Fitting a Two-Helix Minibinder to Methylated-DNA--Protein-Cysteine Methyltransferase

An arginine stood near the start of a short helix at the chosen site on methylated-DNA--protein-cysteine methyltransferase, a DNA repair protein. Around it lay a phenylalanine, a lysine-bearing loop and a second arginine. The binder was a 66-residue miniprotein with two helices. All structures and outcomes described here were computed from models of the interface, and none was measured.

Target sequence: MIQKYYYYYNSPIGILEIGTTEDELISILYVDEKRKNTEQPEILKETIKQIQEYFNGTRKEFDIKFKLKGTGFQEKVWNALTDIPYGDTVSYKYIATKIGNEKAVRAVGNTNGRNIINIVVPCHRVIGANKSLTGYGGGLDKKSWLLKHEEKFSKIK

Starting binder sequence: EESEEERERRELKERLEERFIAFVISLDELADEIIERLPPEDRERFDRRAWEFSGRLYTEFERLIQ

A model of the two together, with the target as the first chain:
């Protein structure tokens, strides 16, 4: 059994459950209630620090070893998200094309909304053709907040 | 550590999810073919409904295999 560790972070947009193994970040999910924090291996302490820095506007890129577990299609989508720069957005069509399946736009959108490592894997940076927030797993308010946050601090070094 | 029974169930779910995603991709292709043949004024409404339908399929599939 692989030991898992959790920390419940109060963010401006809700409670984040941050989950790791000893060596890898495995989840960042929006949850309705805090649970009791576990012990904190170094990877979890580092993740908490980097998330704090993201929300205070001083961190624009993450340096955290993470593991995305899913189907082959899901992993292609989520890995493609990691290339979207802070403060930028791309379309669902762009992601579908990048992973070699330009017709799979709605499958990409649904997979994007099922991102298991929020913020660090930047699913909030993918938008619909009409700049809609469709397909974001944390809800429209959270996605809008994150994009405004990144826009604000993208001009600040 | 994961038991043998837990591993077998996890692997089954993964196979079912792979097949489901392949099915949804086929539906995306069909939706796009339909949209290309629709009058321009109907395309956005159909596309929005296709997005809603796709989202519901994912939700129902997740409930089915829980």
């Amino acid at each position: 059994m692989i030991q898992k560790y959790y920390y419940y972070y109060n963010s401006p947009i809700g409670i984040l459950e941050i989950g790791t193994t000893e060596d890898e970040l495995i989840s960042i999910l929006y949850v309705d209630e805090k649970r009791k924090n576990t012990e904190q291996p170094e990877i979890l302490k580092e993740t908490i620090k980097q998330i704090q820095e993201y929300f205070n506007g001083t961190r624009k890129e993450f340096d955290i070893k993470f593991k995305l577990k899913g189907t082959g299609f899901q992993e292609k989508v989520w890995n493609a998200l990691t290339d979207i720069p802070y403060g930028d957005t791309v379309s669902y069509k762009y992601i579908a094309t990048k992973i070699g399946n330009e017709k799979a736009v709605r499958a990409v959108g649904n997979t994007n909304g099922r991102n298991i490592i929020n913020i660090v894997v930047p699913c909030h940076r993918v938008i619909g053709a009409n700049k809609s927030l469709t397909g974001y797993g944390g809800g429209l308010d959270k996605k809008s907040w994150l994009l405004k946050h990144e826009e604000k601090f993208s001009k600040i070094k | 550590e994961e038991s043998e029974e837990e591993r077998e169930r996890r692997e089954l779910k993964e196979r079912l999810e792979e097949r489901f995603i392949a099915f949804v991709i086929s539906l995306d292709e069909l939706a796009d073919e339909i949209i290309e043949r629709l009058p321009p004024e109907d395309r956005e409404r159909f596309d929005r409904r296709a997005w809603e339908f796709s989202g519901r399929l994912y939700t129902e599939f997740e409930r089915l295999i829980q």

The central arginine was target R106. Binder helix 1 ran past target T71, F73 and K103, helix 2 crossed target N110 and R114, and both met R106. Below, substituted positions belong to the binder, and their contact partners belong to the target.

Trial 1 introduced I25V+A31L+G55E. On helix 1, I25 had rested on F73 and A104, and A31 had grazed R106; on helix 2, G55 had grazed N110 and R114. Predicted binding was improved, and the variant became the working design. V25 kept the same partners, L31 reached far enough to pack on R106, and E55 remained marginal. The added packing may have helped, as may replacing a flexible glycine within a helix, but the effects could not be separated.

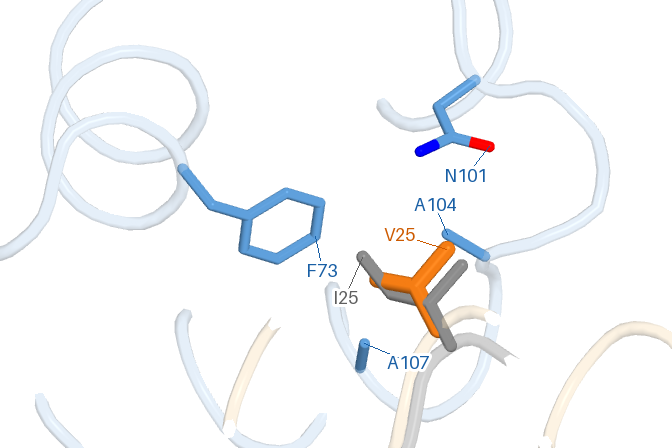
I25V near target F73 and A104, with the old side chain gray, the new one orange and target residues blue. Each close-up shows one of several predicted models, with close polar atoms joined by dashes; the text follows the consensus of the predictions, so the two can differ.

Trial 2 tested E14W+D32W+D47I. E14 had only brushed K69, whereas D32 and D47 had each formed a salt bridge with R106. Predicted binding was reduced, and the variant was dropped. W14 lay against K69 and W32 against K103, while I47 had no stable partner. The new packing probably did not repay the lost charge pairing.

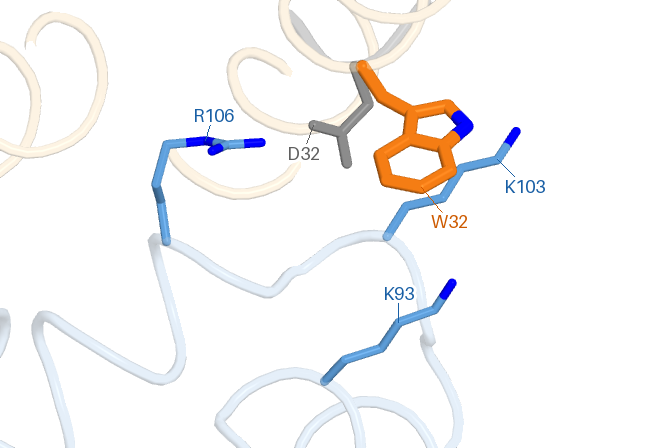
D32W beside target K103 and R106.

Trial 3 made E18A+S54R+E62D. E18 had packed on T71, S54 had touched R106 and hydrogen-bonded to N110, and E62 had paired with R114. The result was a large reduction in predicted binding. The binder shifted, A18 and D62 lost their predecessors' contacts, and R54 placed a positive charge near R106. Binder D28 also lost its hydrogen bonds to the target backbone. Repulsion and shortened side chains were both plausible causes, and the working design stayed as it was.

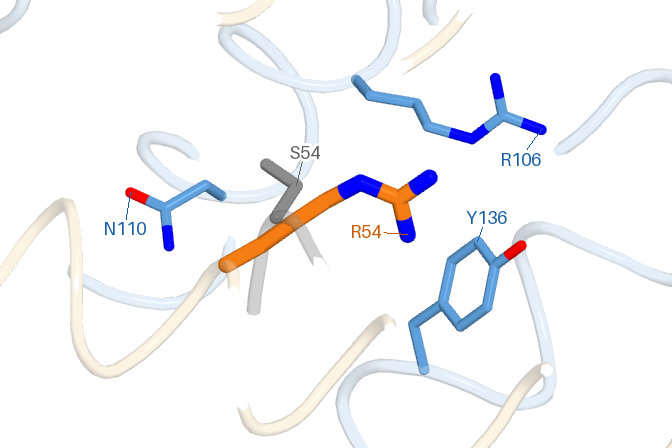
S54R with target R106 and N110.

Trial 4 combined D32Q+W51Q+E55Q. D32 had paired with R106, W51 had spread across Y92, V105, R106 and G109, and E55 had lain at the edge of N110 and R114. Predicted binding was sharply reduced, so the set was discarded. Each glutamine made only glancing contact, suggesting that a neutral amide replaced neither the charges nor the broad ring well.

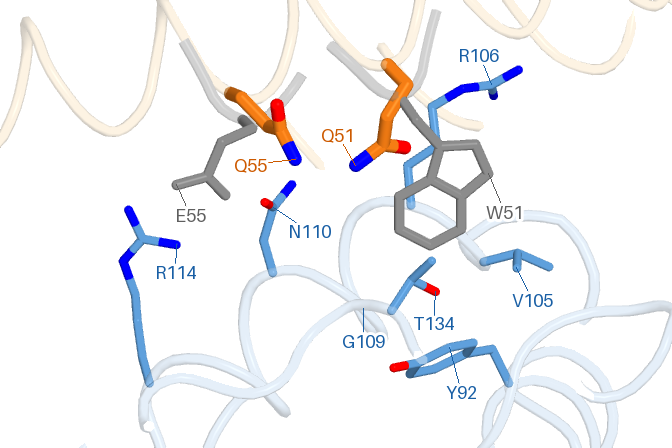
W51Q and E55Q among target Y92, V105, R106, N110 and R114.

Trial 5 made the single substitution I21Q, where the helix 1 isoleucine had leaned on F73. Predicted binding was greatly improved, and Q21 entered the working design. Glutamine kept the F73 contact, packed on T71 and hydrogen-bonded to it. A side chain with a nonpolar stem and a polar tip seemed to suit this boundary between an aromatic ring and a threonine.

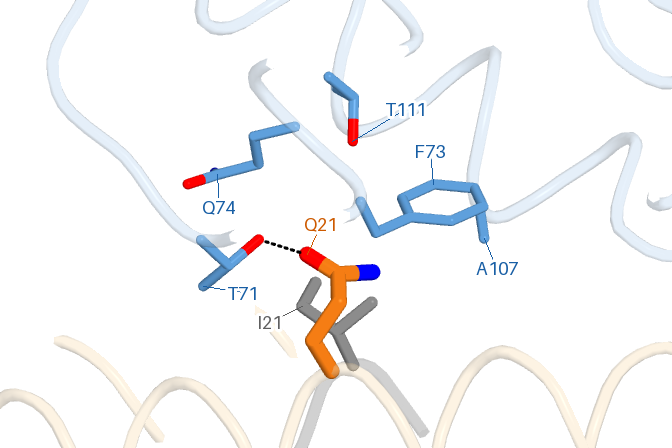
I21Q beside target T71 and F73.

Trial 6 tried L31A+W51N+E55F. L31 had packed on R106, and W51 had covered its earlier patch plus L133. In the updated model, E55 had hydrogen-bonded to N110 and paired with R114. The substitutions reduced predicted binding and were not kept. N51 hydrogen-bonded to R106 and touched L133 but left the remaining patch, while A31 and F55 scarcely reached the target. Lost packing and lost salt bridges, including that of binder D32, probably outweighed the gains.

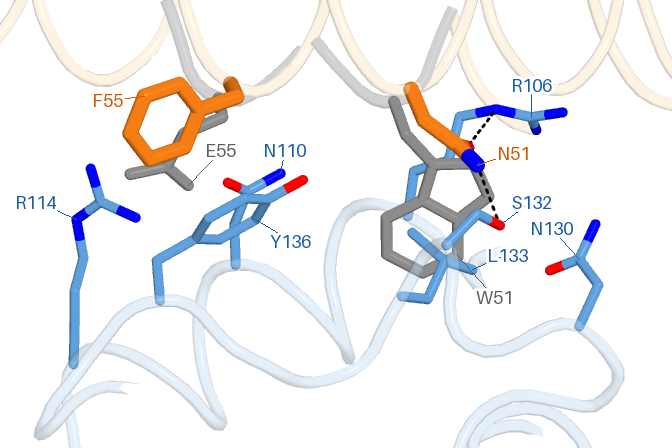
W51N and E55F near target R106, N110, R114 and L133.

Trial 7 introduced L31D+A50V+Y58F. L31 and A50 had both lain against R106, and Y58 against N110 and R114. Predicted binding was strongly reduced, leaving the working design in place. All three replacements kept those partners, and D31 formed a salt bridge with R106, although binder D32 lost its own and S54 lost its packing there. The contacts did not readily explain so large a decline.

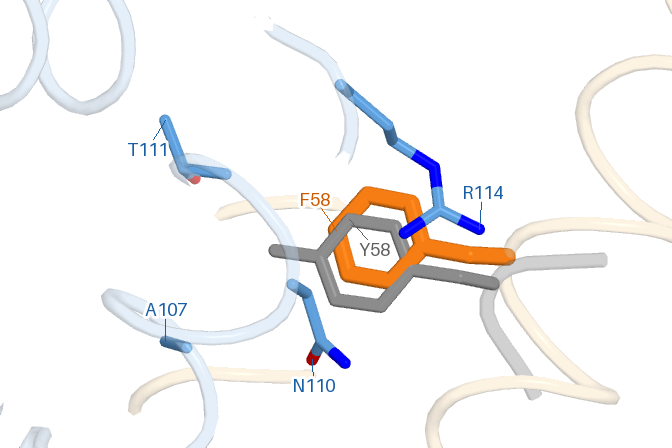
Y58F with target N110 and R114.

Trial 8 tested W51Q alone, at the helix 2 tryptophan that had touched Y92, V105, R106, G109 and L133. Predicted binding was reduced, and W51 was retained. Glutamine packed only on R106. The likely value of the large, flat indole was its ability to span the arginine and the neighboring nonpolar surface together.

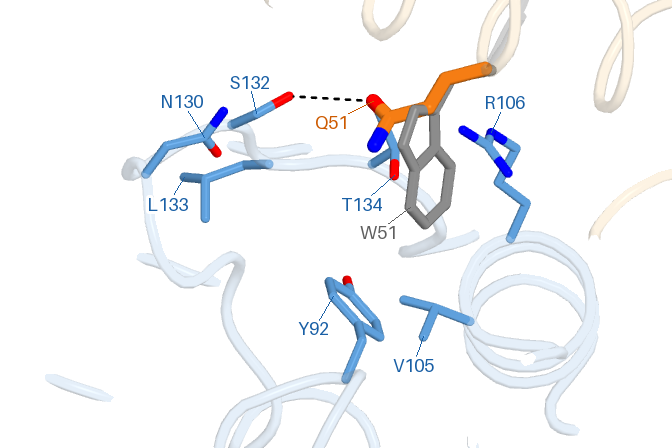
W51Q near target Y92, V105, R106 and L133.

Trial 9 made D28Y. This helix 1 aspartate had packed on A104 and R106, formed a salt bridge with R106, and hydrogen-bonded to the backbone of R106 and A107. A large reduction in predicted binding followed, and the substitution was rejected. Tyrosine lay against R106 and A107 without any of those polar bonds, and binder V25, L31 and A50 lost packing. The first turn of a helix exposes backbone NH groups, which the compact carboxylate had probably capped.

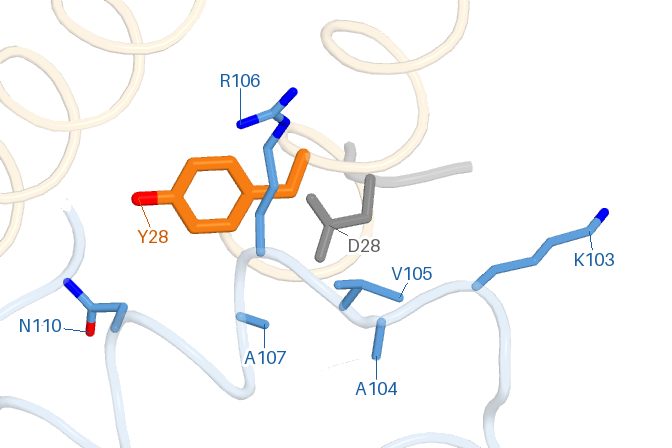
D28Y beside target A104, R106 and A107.

Trial 10 combined E14K+D28K+E55D. E14 had paired with K69, D28 had held R106 and the adjacent backbone, and E55 had engaged N110 and R114. Predicted binding was greatly reduced, and the variant was abandoned. It could not be placed reliably on the target, so no new contacts could be assigned. Putting lysines opposite K69 and R106 was a likely source of repulsion.

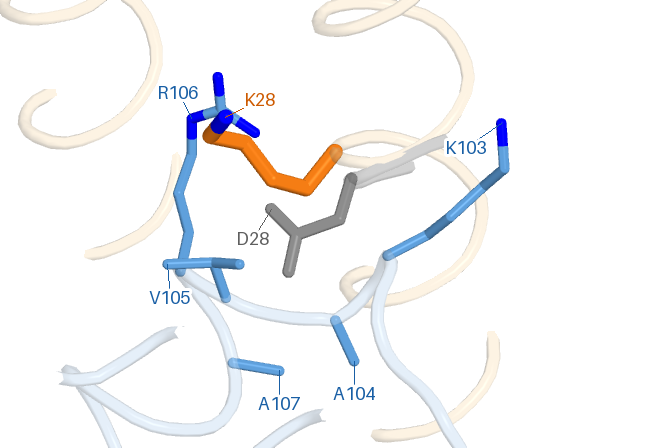
D28K, overlaid on the earlier design's pose, near target K103 through A107.

Trial 11 tested D32Q+W51L+Y58D. D32 had paired with R106, W51 had covered the patch around V105, and Y58 had rested on N110 and R114. The combination reduced predicted binding markedly and was set aside. Q32 touched K103 and hydrogen-bonded to R106, and D58 paired with R114, but L51 hardly met the target and binder S54 lost its contacts. Removing both aromatic rings probably cost more than the polar bonds returned; leucine's hydrophobicity alone did not reproduce the tryptophan's coverage.

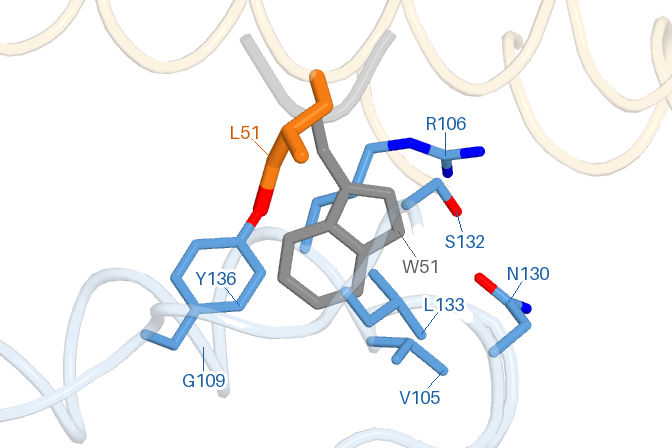
W51L near target V105, R106 and G109.

Trial 12 introduced V24M+D32T+F53L. V24 had touched A107, D32 had paired with R106, and F53 on helix 2 had no lasting target contact. Predicted binding was improved, and all three substitutions joined the working design. T32 packed on K103 and hydrogen-bonded to its backbone and to R106, while M24 and L53 had no stable partners. Binder D28 gained a bond to the V105 backbone and E29 engaged N101, although V25, L31 and S54 lost some packing. A closer fit to the K103 loop was a plausible explanation, but no substitution was isolated.

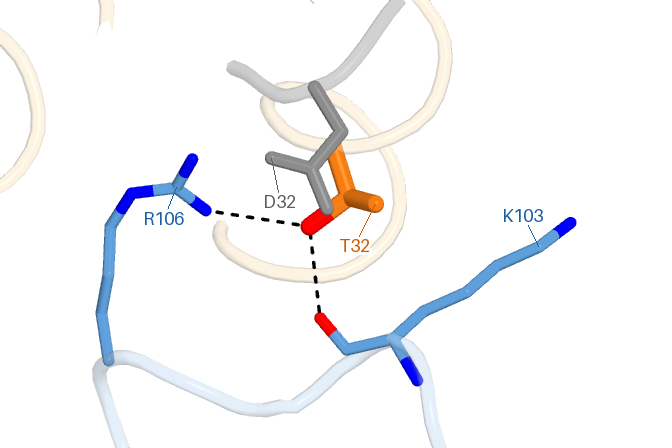
D32T with target K103 and R106.

Trial 13 made T32M+A50F+Y58F. T32 had linked K103 and R106, A50 had touched R106, and Y58 had packed on N110 and R114. With these substitutions, predicted binding was reduced, and none was carried forward. Both phenylalanines kept the earlier partners, but M32 merely skimmed the target, and binder E29 and E33 lost packing on N101 and K103, respectively. Losing the threonine's hydrogen bonds may have loosened the fit along that loop.

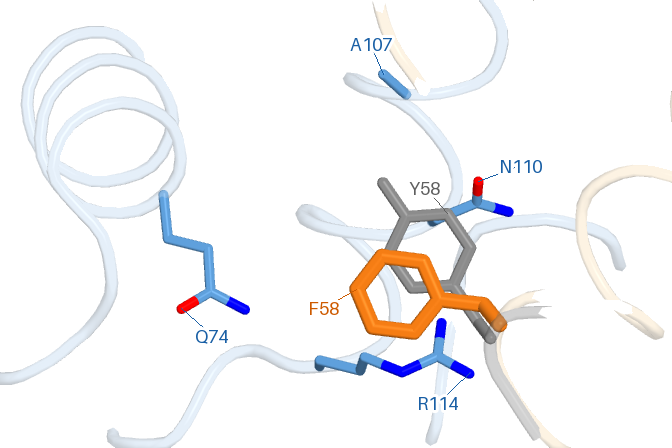
Y58F near target Q74, N110 and R114.

Trial 14 tried E29L+L31E+E55D. E29 had hydrogen-bonded to N101 and packed on it and K103. By then L31 only grazed R106, and E55 only grazed N110, R114 and T134. Predicted binding was reduced, so the working design stood. L29 kept only K103, E31 paired with R106, and D55 remained peripheral. The lost N101 bond may have mattered, and, as in trial 7, an acid at position 31 did not rescue the combination.

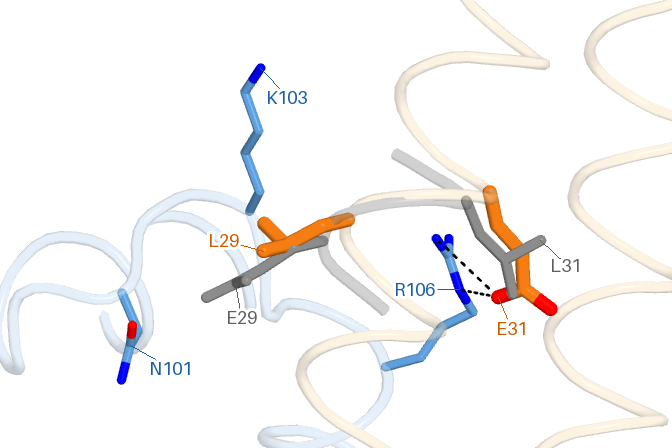
E29L and L31E beside target N101, K103 and R106.

Trial 15 tested the reversion Q21I, where glutamine had packed on T71 and F73. The reversion reduced predicted binding, and Q21 stayed. Isoleucine touched both partners and Q74 as well, so contacts alone did not explain the loss. Since Q21 showed no T71 hydrogen bond in this working design, its advantage may have reflected a general fit to polar surroundings more than one particular bond.

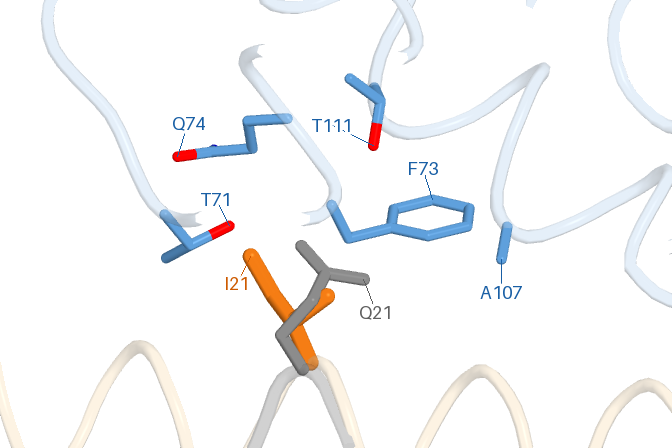
Q21I among target T71, F73 and Q74.

Trial 16 combined Q21I+T32D+D42L. Q21 had rested on T71 and F73, T32 had linked K103 and R106, and D42 on helix 2 had no steady partner. Predicted binding was heavily reduced, and the variant was discarded. I21 kept only F73, D32 paired with R106 but left K103, and L42 stayed off the target. Binder E18 lost a bond to the G72 backbone, and E29 let go of N101. Weaker contact with both target loops probably compounded the cost of Q21I.

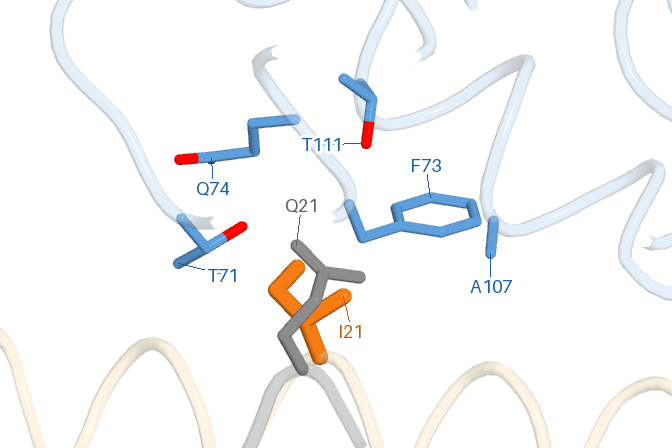
Q21I with target T71, F73 and A107.

The best design overall was the one from trial 12, carrying I21Q+V24M+I25V+A31L+D32T+F53L+G55E. Its interface was modelled with confidence, and its predicted binding was greatly improved over the start.

Final binder sequence: EESEEERERRELKERLEERFQAFMVSLDELLTEIIERLPPEDRERFDRRAWELSERLYTEFERLIQ

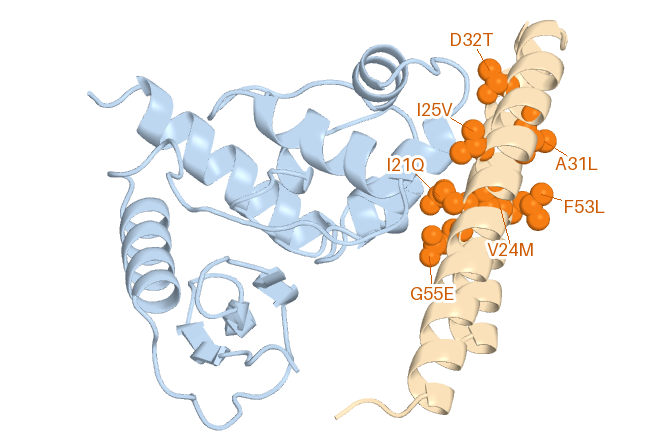
The final complex, with the target pale blue, the binder pale orange and side chains differing from the start as orange spheres.

The predictions favored a binder that enclosed target R106 with both charge and packing. Single substitutions gave the firmest evidence: binder position 28 favored a compact aspartate at the start of the target helix, position 51 a broad tryptophan over Y92, V105, R106 and G109, and position 21 a polar glutamine beside T71 and F73.

Combined substitutions gave more tentative support to a small hydrogen-bonding threonine at binder position 32, glutamate at 29 facing N101, and tyrosine at 58 over N110 and R114. The preferred design also kept acids at binder positions 14, 33, 47 and 62, opposite target K69, K103, R106 and R114, respectively. The predictions argued against positive charges near R106, bulk at position 28, smaller side chains at 51, and giving up established packing or hydrogen bonds simply to add a salt bridge.